# Minibinder edits against RNA polymerase subunit omega

The target was DNA-directed RNA polymerase subunit omega from Geobacillus kaustophilus.

Target sequence: MLYPSIDLLMQKVDSKYKLVTVVAKRARELQDGAELMVKKPVSKKFVGQALEEIAGDKVELVEEEK

Starting binder, the first template: SDDLRAIMIYARLSLFEPVLGKYDELYDNILKRVVAGASWDSLKDFVKDNRDAVKDLIDDIEDEYPDNDDGKDVVSSVRSILKEV

Modelled complex:
């Protein structure tokens, strides 16, 4: 179990599907060298850091299809 | 929470795309379990019902990414589920 809580994360995204896909996408971006948007991360691992970004409103959650 | 555990497993697996290409159907079924209402229990049941394929997946991750911390975590998590029997 990693910080942040599931209750907090679900306040930021409105479905488990969105949470899962956003976390996976962001973790891969961080692995590929993207700048971490959390100054003092609790987690040293990519998926945990992505979750901290979501909890801190650092990740854009809008998906648009054109 | 237990649902977060399921989400973490799926998200960590996503980091290992070259390995996942051999396991497309298995990976898709994992997503279905992760988004289910009791996702941790559902994922554990799926892992136990598909023990051989899941073992092959995590063995490949460990072999291809032995020094990756997210890989070590997902391998450990899945092996822990398999030990619960």
């Amino acid at each position: 179990m990693l910080y942040p809580s599931i209750d907090l994360l679900m306040q930021k995204v409105d479905s488990k599907y969105k949470l899962v896909t956003v976390v996976a996408k962001r973790a891969r971006e961080l692995q590929d060298g993207a700048e971490l948007m959390v100054k003092k991360p609790v987690s040293k691992k990519f998926v945990g850091q992505a979750l901290e970004e979501i909890a801190g409103d650092k990740v854009e959650l809008v998906e648009e299809e054109k | 929470s237990d649902d977060l555990r399921a989400i973490m497993i799926y998200a960590r697996l996503s980091l290992f795309e070259p390995v996942l290409g051999k396991y497309d159907e298995l990976y898709d079924n994992i997503l279905k379990r992760v988004v289910a209402g009791a996702s941790w229990d559902s994922l554990k049941d799926f892992v136990k019902d598909n023990r051989d394929a899941v073992k092959d997946l995590i063995d490949d991750i460990e072999d291809e990414y032995p020094d990756n911390d997210d890989g070590k975590d997902v391998v450990s998590s899945v092996r822990s589920i398999l030990k619960e029997v």

All structures and binding effects described here were computed, and none was measured.

## Round 1

In silico, the affinity of the L15→Y, L31→F, D73→L variant fell far below the template's. No reliable pose emerged. Binder L15 had lain against target A27, R28 and Q31, and D73 had formed a salt bridge with target K45, while L31 only grazed the target. Leucine cannot keep that bridge, and tyrosine may have been too bulky.

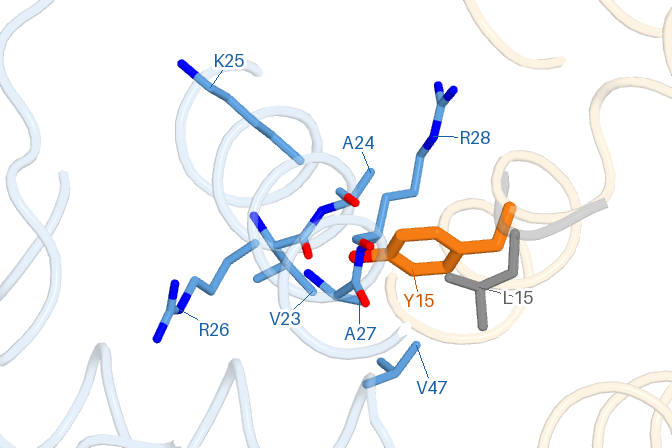
L15→Y laid onto the template's pose near target A24, A27 and R28, with the old side chain gray, the new one orange and target residues blue. Only one of the repeated predictions is pictured each time, with dashes for its possible hydrogen bonds; only those that persist from model to model count as bonds in the text.

## Round 2

Under E17→W, D69→E and D70→L, predicted binding was worse. The pose changed, and binder position 17 traded a salt bridge with target R28 for packing on target Y17. In helix 4, position 69 left target K45, and position 70 lost its hydrogen bond to the target's F46 backbone, which a leucine side chain cannot supply.

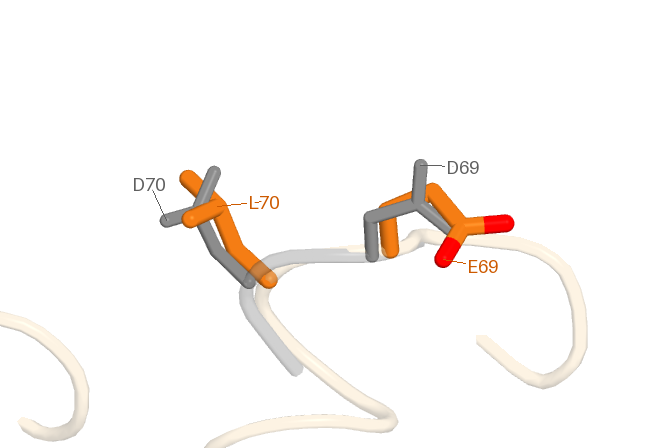
D70→L and D69→E, with the old binder laid onto the new pose and no target residue close enough to draw.

## Round 3

Modelled engagement of the target by the A11→R, L15→D variant waned sharply. The complex could not be modelled with confidence. Binder A11, in helix 1, had nestled against target A24 and V47. Both edits put charge where nonpolar side chains had packed, and arginine probably also lacked room.

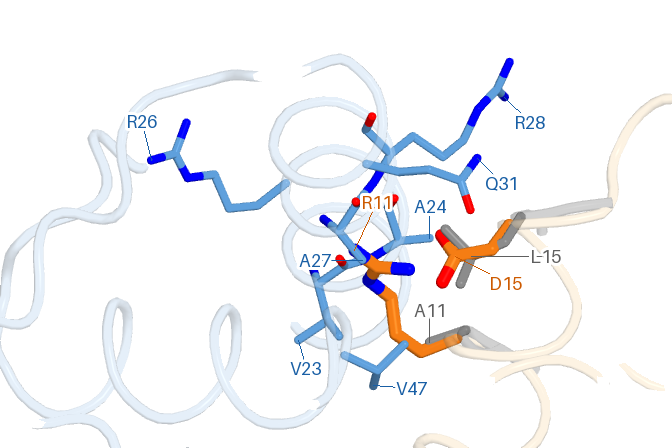
A11→R and L15→D laid onto the template's pose near target A24, A27, R28 and V47.

## Round 4

The computed effect of A11→Y with N68→S was strongly unfavorable for binding. No dependable pose was found. Binder loop residue N68 had only brushed target Q31, so the likelier cause was a large ring replacing the methyl group that faced target A24 and V47.

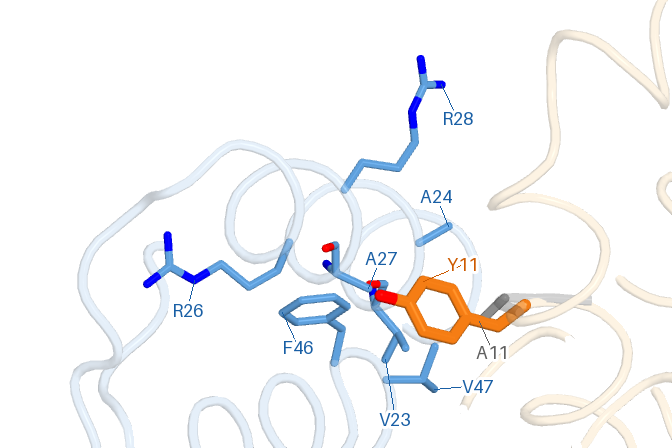
A11→Y laid onto the template's pose near target V23, A24 and V47.

## Round 5

In silico, the S14→L variant's affinity improved, and it became the template. Binder S14 had skimmed target A24 and R28, whereas L14 made a backbone hydrogen bond to R28. Binder I7, A11 and V34 gained target K16, V23 and Y17, respectively, while S1, A11 and L15 lost target I6, A24 and Q31. Leucine favors helices and may have reseated helix 1.

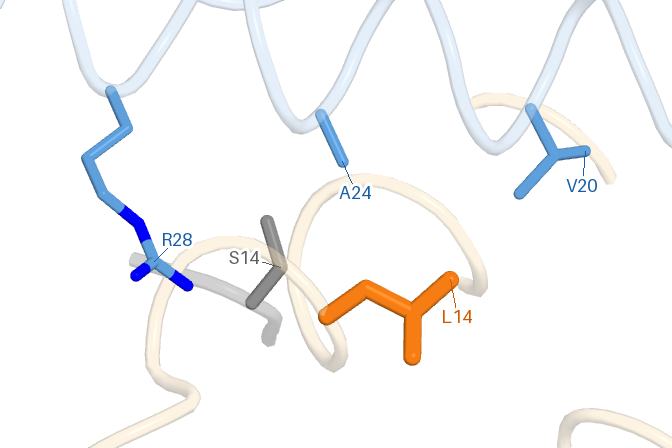
S14→L beside target V20, A24 and R28.

## Round 6

Under D3→E, I7→L and L15→F, predicted binding was much worse. The pose shifted, although binder E3 kept the salt bridge to target K16. L7 held target V20 but lost K16 and L19, and binder A11 left target V23. F15 reached further, adding target Q31, F46 and V47, but its rigid ring may have displaced the helix.

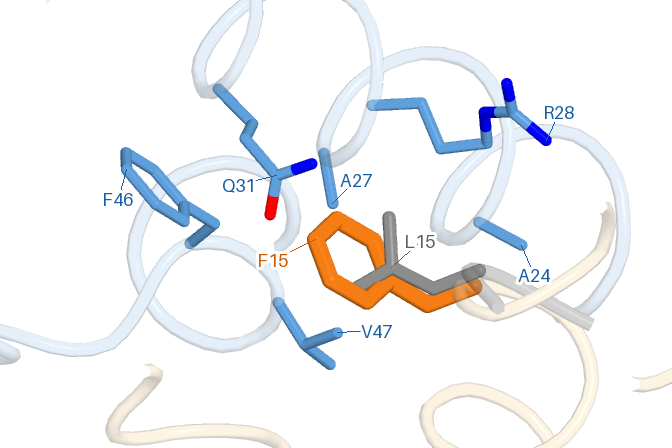
L15→F among target A27, R28, Q31, F46 and V47.

## Round 7

Predicted engagement by the A11→L, G37→W variant dropped steeply. Its placement on the target was uncertain. Binder A11 had fitted against target V23 and V47, and loop residue G37 had scarcely met target K16. Even nonpolar leucine seemed too large at position 11, though replacing a flexible glycine could also have contributed.

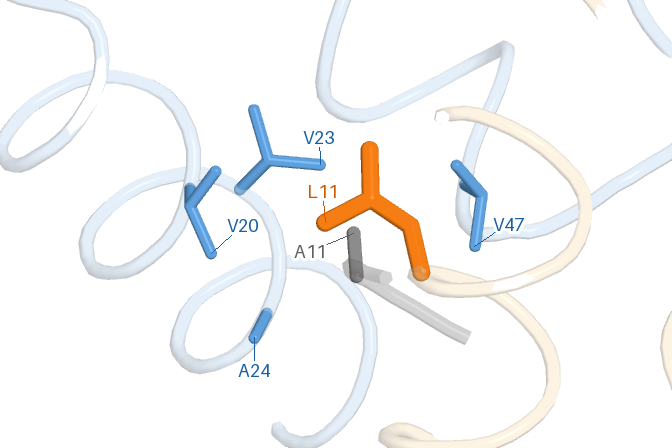
A11→L near target V20, V23, A24 and V47.

## Round 8

R12→A with D63→K was computed to favor binding, and both edits were carried forward. Binder R12 had packed on target V47 but held a positive charge near target K45. Alanine gave up most of that packing and plausibly relieved repulsion. Position 63, in helix 3, had no lasting target contact before or after, and its share was not isolated.

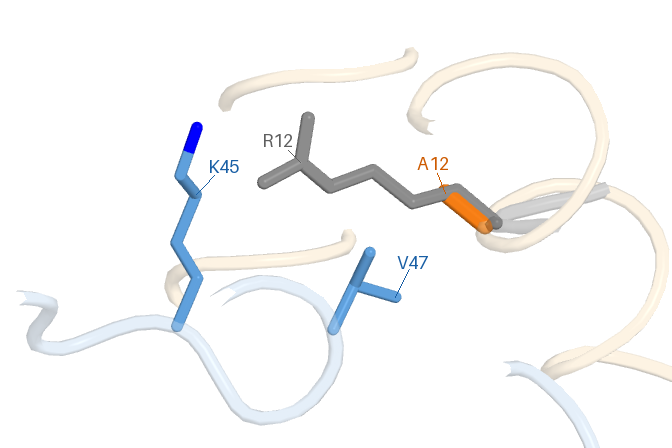
R12→A beside target K45 and V47.

## Round 9

In silico, the D24→G variant's affinity was about on par with the template's, so the edit was not kept. This helix 2 position stayed clear of the interface with either residue. A new contact between binder A38 and target K16 brought no evident benefit.

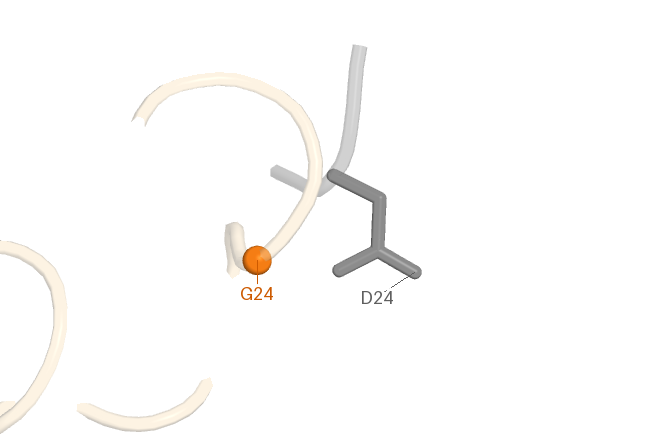
D24→G, with no target residue close enough to draw.

## Round 10

Under M8→Y, L15→E and D69→A, modelled binding was worse. Binder Y8 kept target V47 and L51 and added M1 and G48, while binder A69 and D70 gained packing on target K45 and V47. E15 still lay on target A27 and R28 but lost the backbone hydrogen bond to R28. Partly burying its carboxylate may have outweighed the added packing.

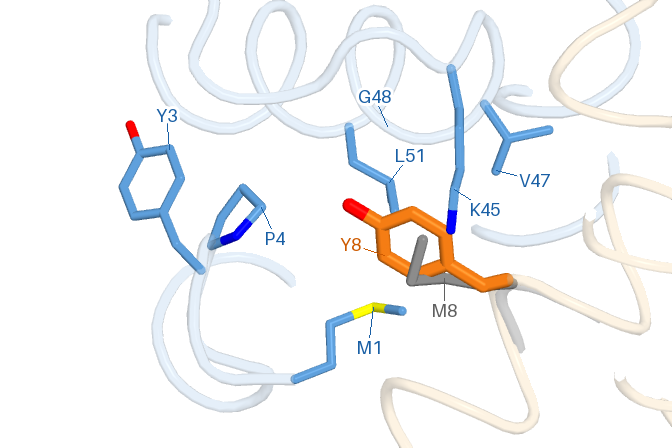
M8→Y near target M1, V47, G48 and L51.

## Round 11

Predicted engagement by the L15→M, L31→I, N68→S variant intensified, making it the template. Binder M15 lost the backbone hydrogen bond but extended its packing from target A27 and R28 to Q31 and F46, perhaps because a flexible chain fitted where rings had not. Binder I31 newly met target Y17, and E17 added packing on target R28. S68 gave up asparagine's hydrogen bond to target Q31. Credit could not be divided among the edits.

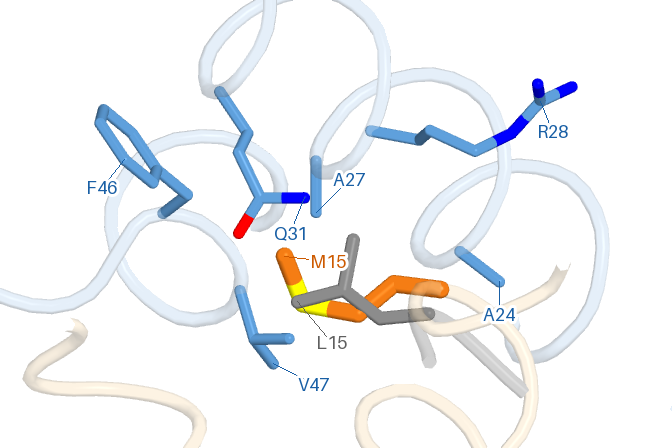
L15→M among target A27, R28, Q31 and F46.

## Round 12

The computed effect of G21→K on binding was roughly neutral, and the template stood. Neither residue in this binder loop made steady contact with the target, and new packing of binder P18 on target R28 made little apparent difference.

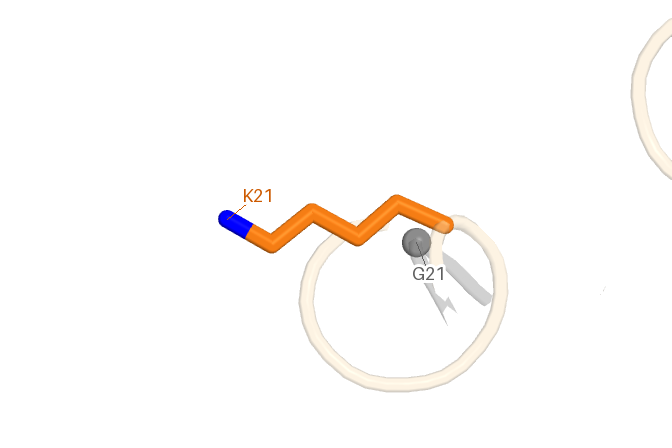
G21→K, with no target residue near enough to be shown.

## Round 13

In silico, the I7→V variant's affinity roughly matched the template's, and isoleucine was retained. The shorter valine lost target K16, and binder I31 slipped off target Y17. Packing on target L19 and V20 survived, suggesting that this was the main role of binder position 7.

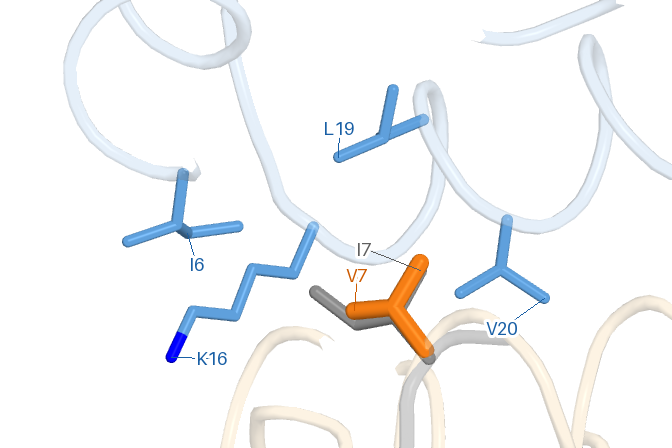
I7→V beside target I6, K16, L19 and V20.

## Round 14

Under E17→Q and D70→Y, predicted binding was far worse. No trustworthy pose remained. Glutamine removed the charge with which binder E17 had paired with target R28. Binder D70 had lain against target K45 and F46 and hydrogen-bonded to the F46 and V47 backbone, a role poorly suited to bulky tyrosine. Either loss could have been responsible.

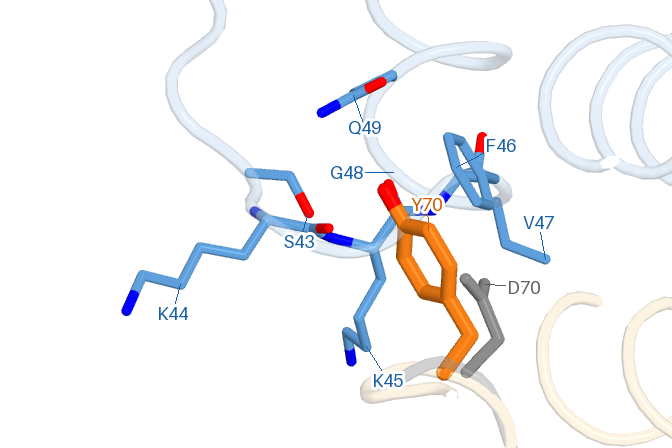
D70→Y laid onto the template's pose near target K45, F46 and V47.

## Round 15

Modelled engagement by the M8→Q, V35→K, Y65→E variant strengthened, and it became the template. Binder Q8 still packed on target V47 and L51, and K35 on target Y17. In a binder loop, E65 exchanged packing on target Q31 for a salt bridge with target R28, despite the like charge of target D32 nearby. Binder E17 released R28, while V19 packed on it and M15 made a backbone hydrogen bond to it. Binder S68 hydrogen-bonded to target Q31. This reorganization may explain the gain, though no edit was tested alone.

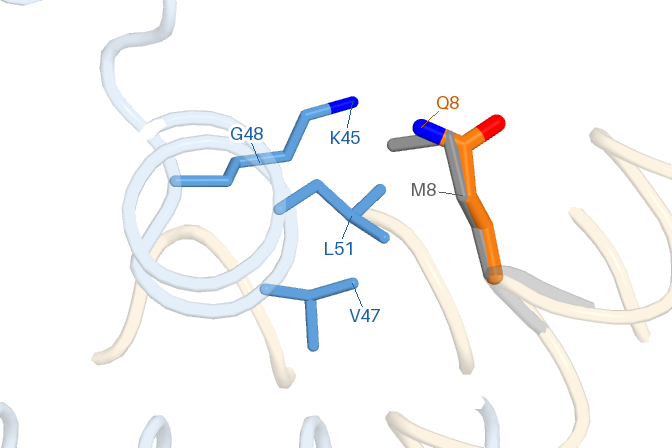
M8→Q beside target K45, V47, G48 and L51.

## Round 16

R5→M, V34→E and K35→Y together were computed to be unfavorable for binding. Binder M5 removed a positive charge near target K45. However, E34 gave up valine's packing on target Y17 and V20, and Y35 lost Y17 too. New contacts of binder A38 and D69 with target K16 and K45 apparently did not make up for leaving this hydrophobic patch.

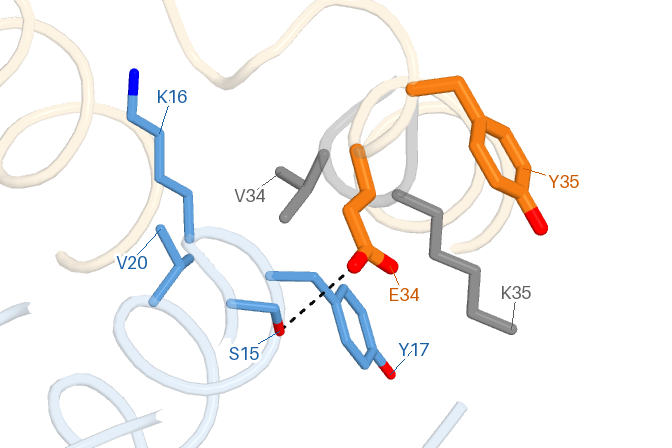
V34→E and K35→Y near target K16, Y17 and V20.

## Final design and the target's preferences

The round 15 design was best overall, with a confidently modelled interface and far better predicted binding than the start. It carried M8→Q, R12→A, S14→L, L15→M, L31→I, V35→K, D63→K, Y65→E and N68→S.

Final sequence: SDDLRAIQIYAALLMFEPVLGKYDELYDNIIKRVKAGASWDSLKDFVKDNRDAVKDLIDDIEKEEPDSDDGKDVVSSVRSILKEV

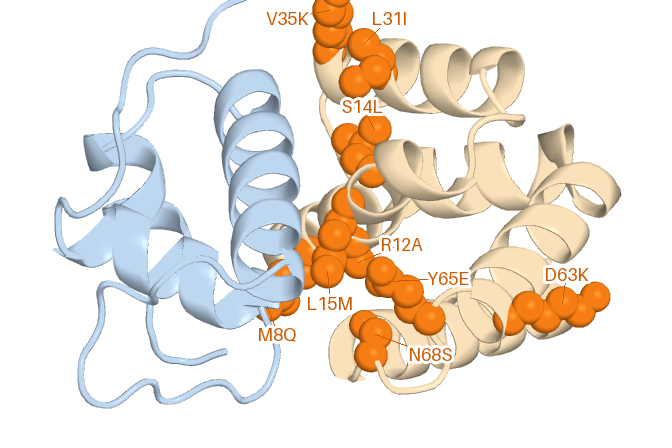
The whole final complex, with the target pale blue, the binder pale orange and side chains that differ from the start as orange spheres.

The predictions favored a closely fitted, largely nonpolar face on binder helix 1. This meant isoleucine or valine at 7 against target L19 and V20, alanine at 11 against target V23, A24 and V47, leucine at 14, and methionine or leucine at 15 against target A27 and R28. Methionine or glutamine at 8 covered target V47 and L51. From helix 2, binder I31, V34 and the aliphatic stem of K35 suited target Y17.

Around this core, the models favored acids facing the target's basic residues: binder D3 at K16, E17 or E65 at R28, and D73 at K45, with binder D70 bonding to the target's F46 and V47 backbone. They disfavored larger residues at binder position 11, rings or acids at 15, loss of D70, charge at 34 and probably arginine at 12. Each of these was tested only alongside other edits, so these cautions remain inferences.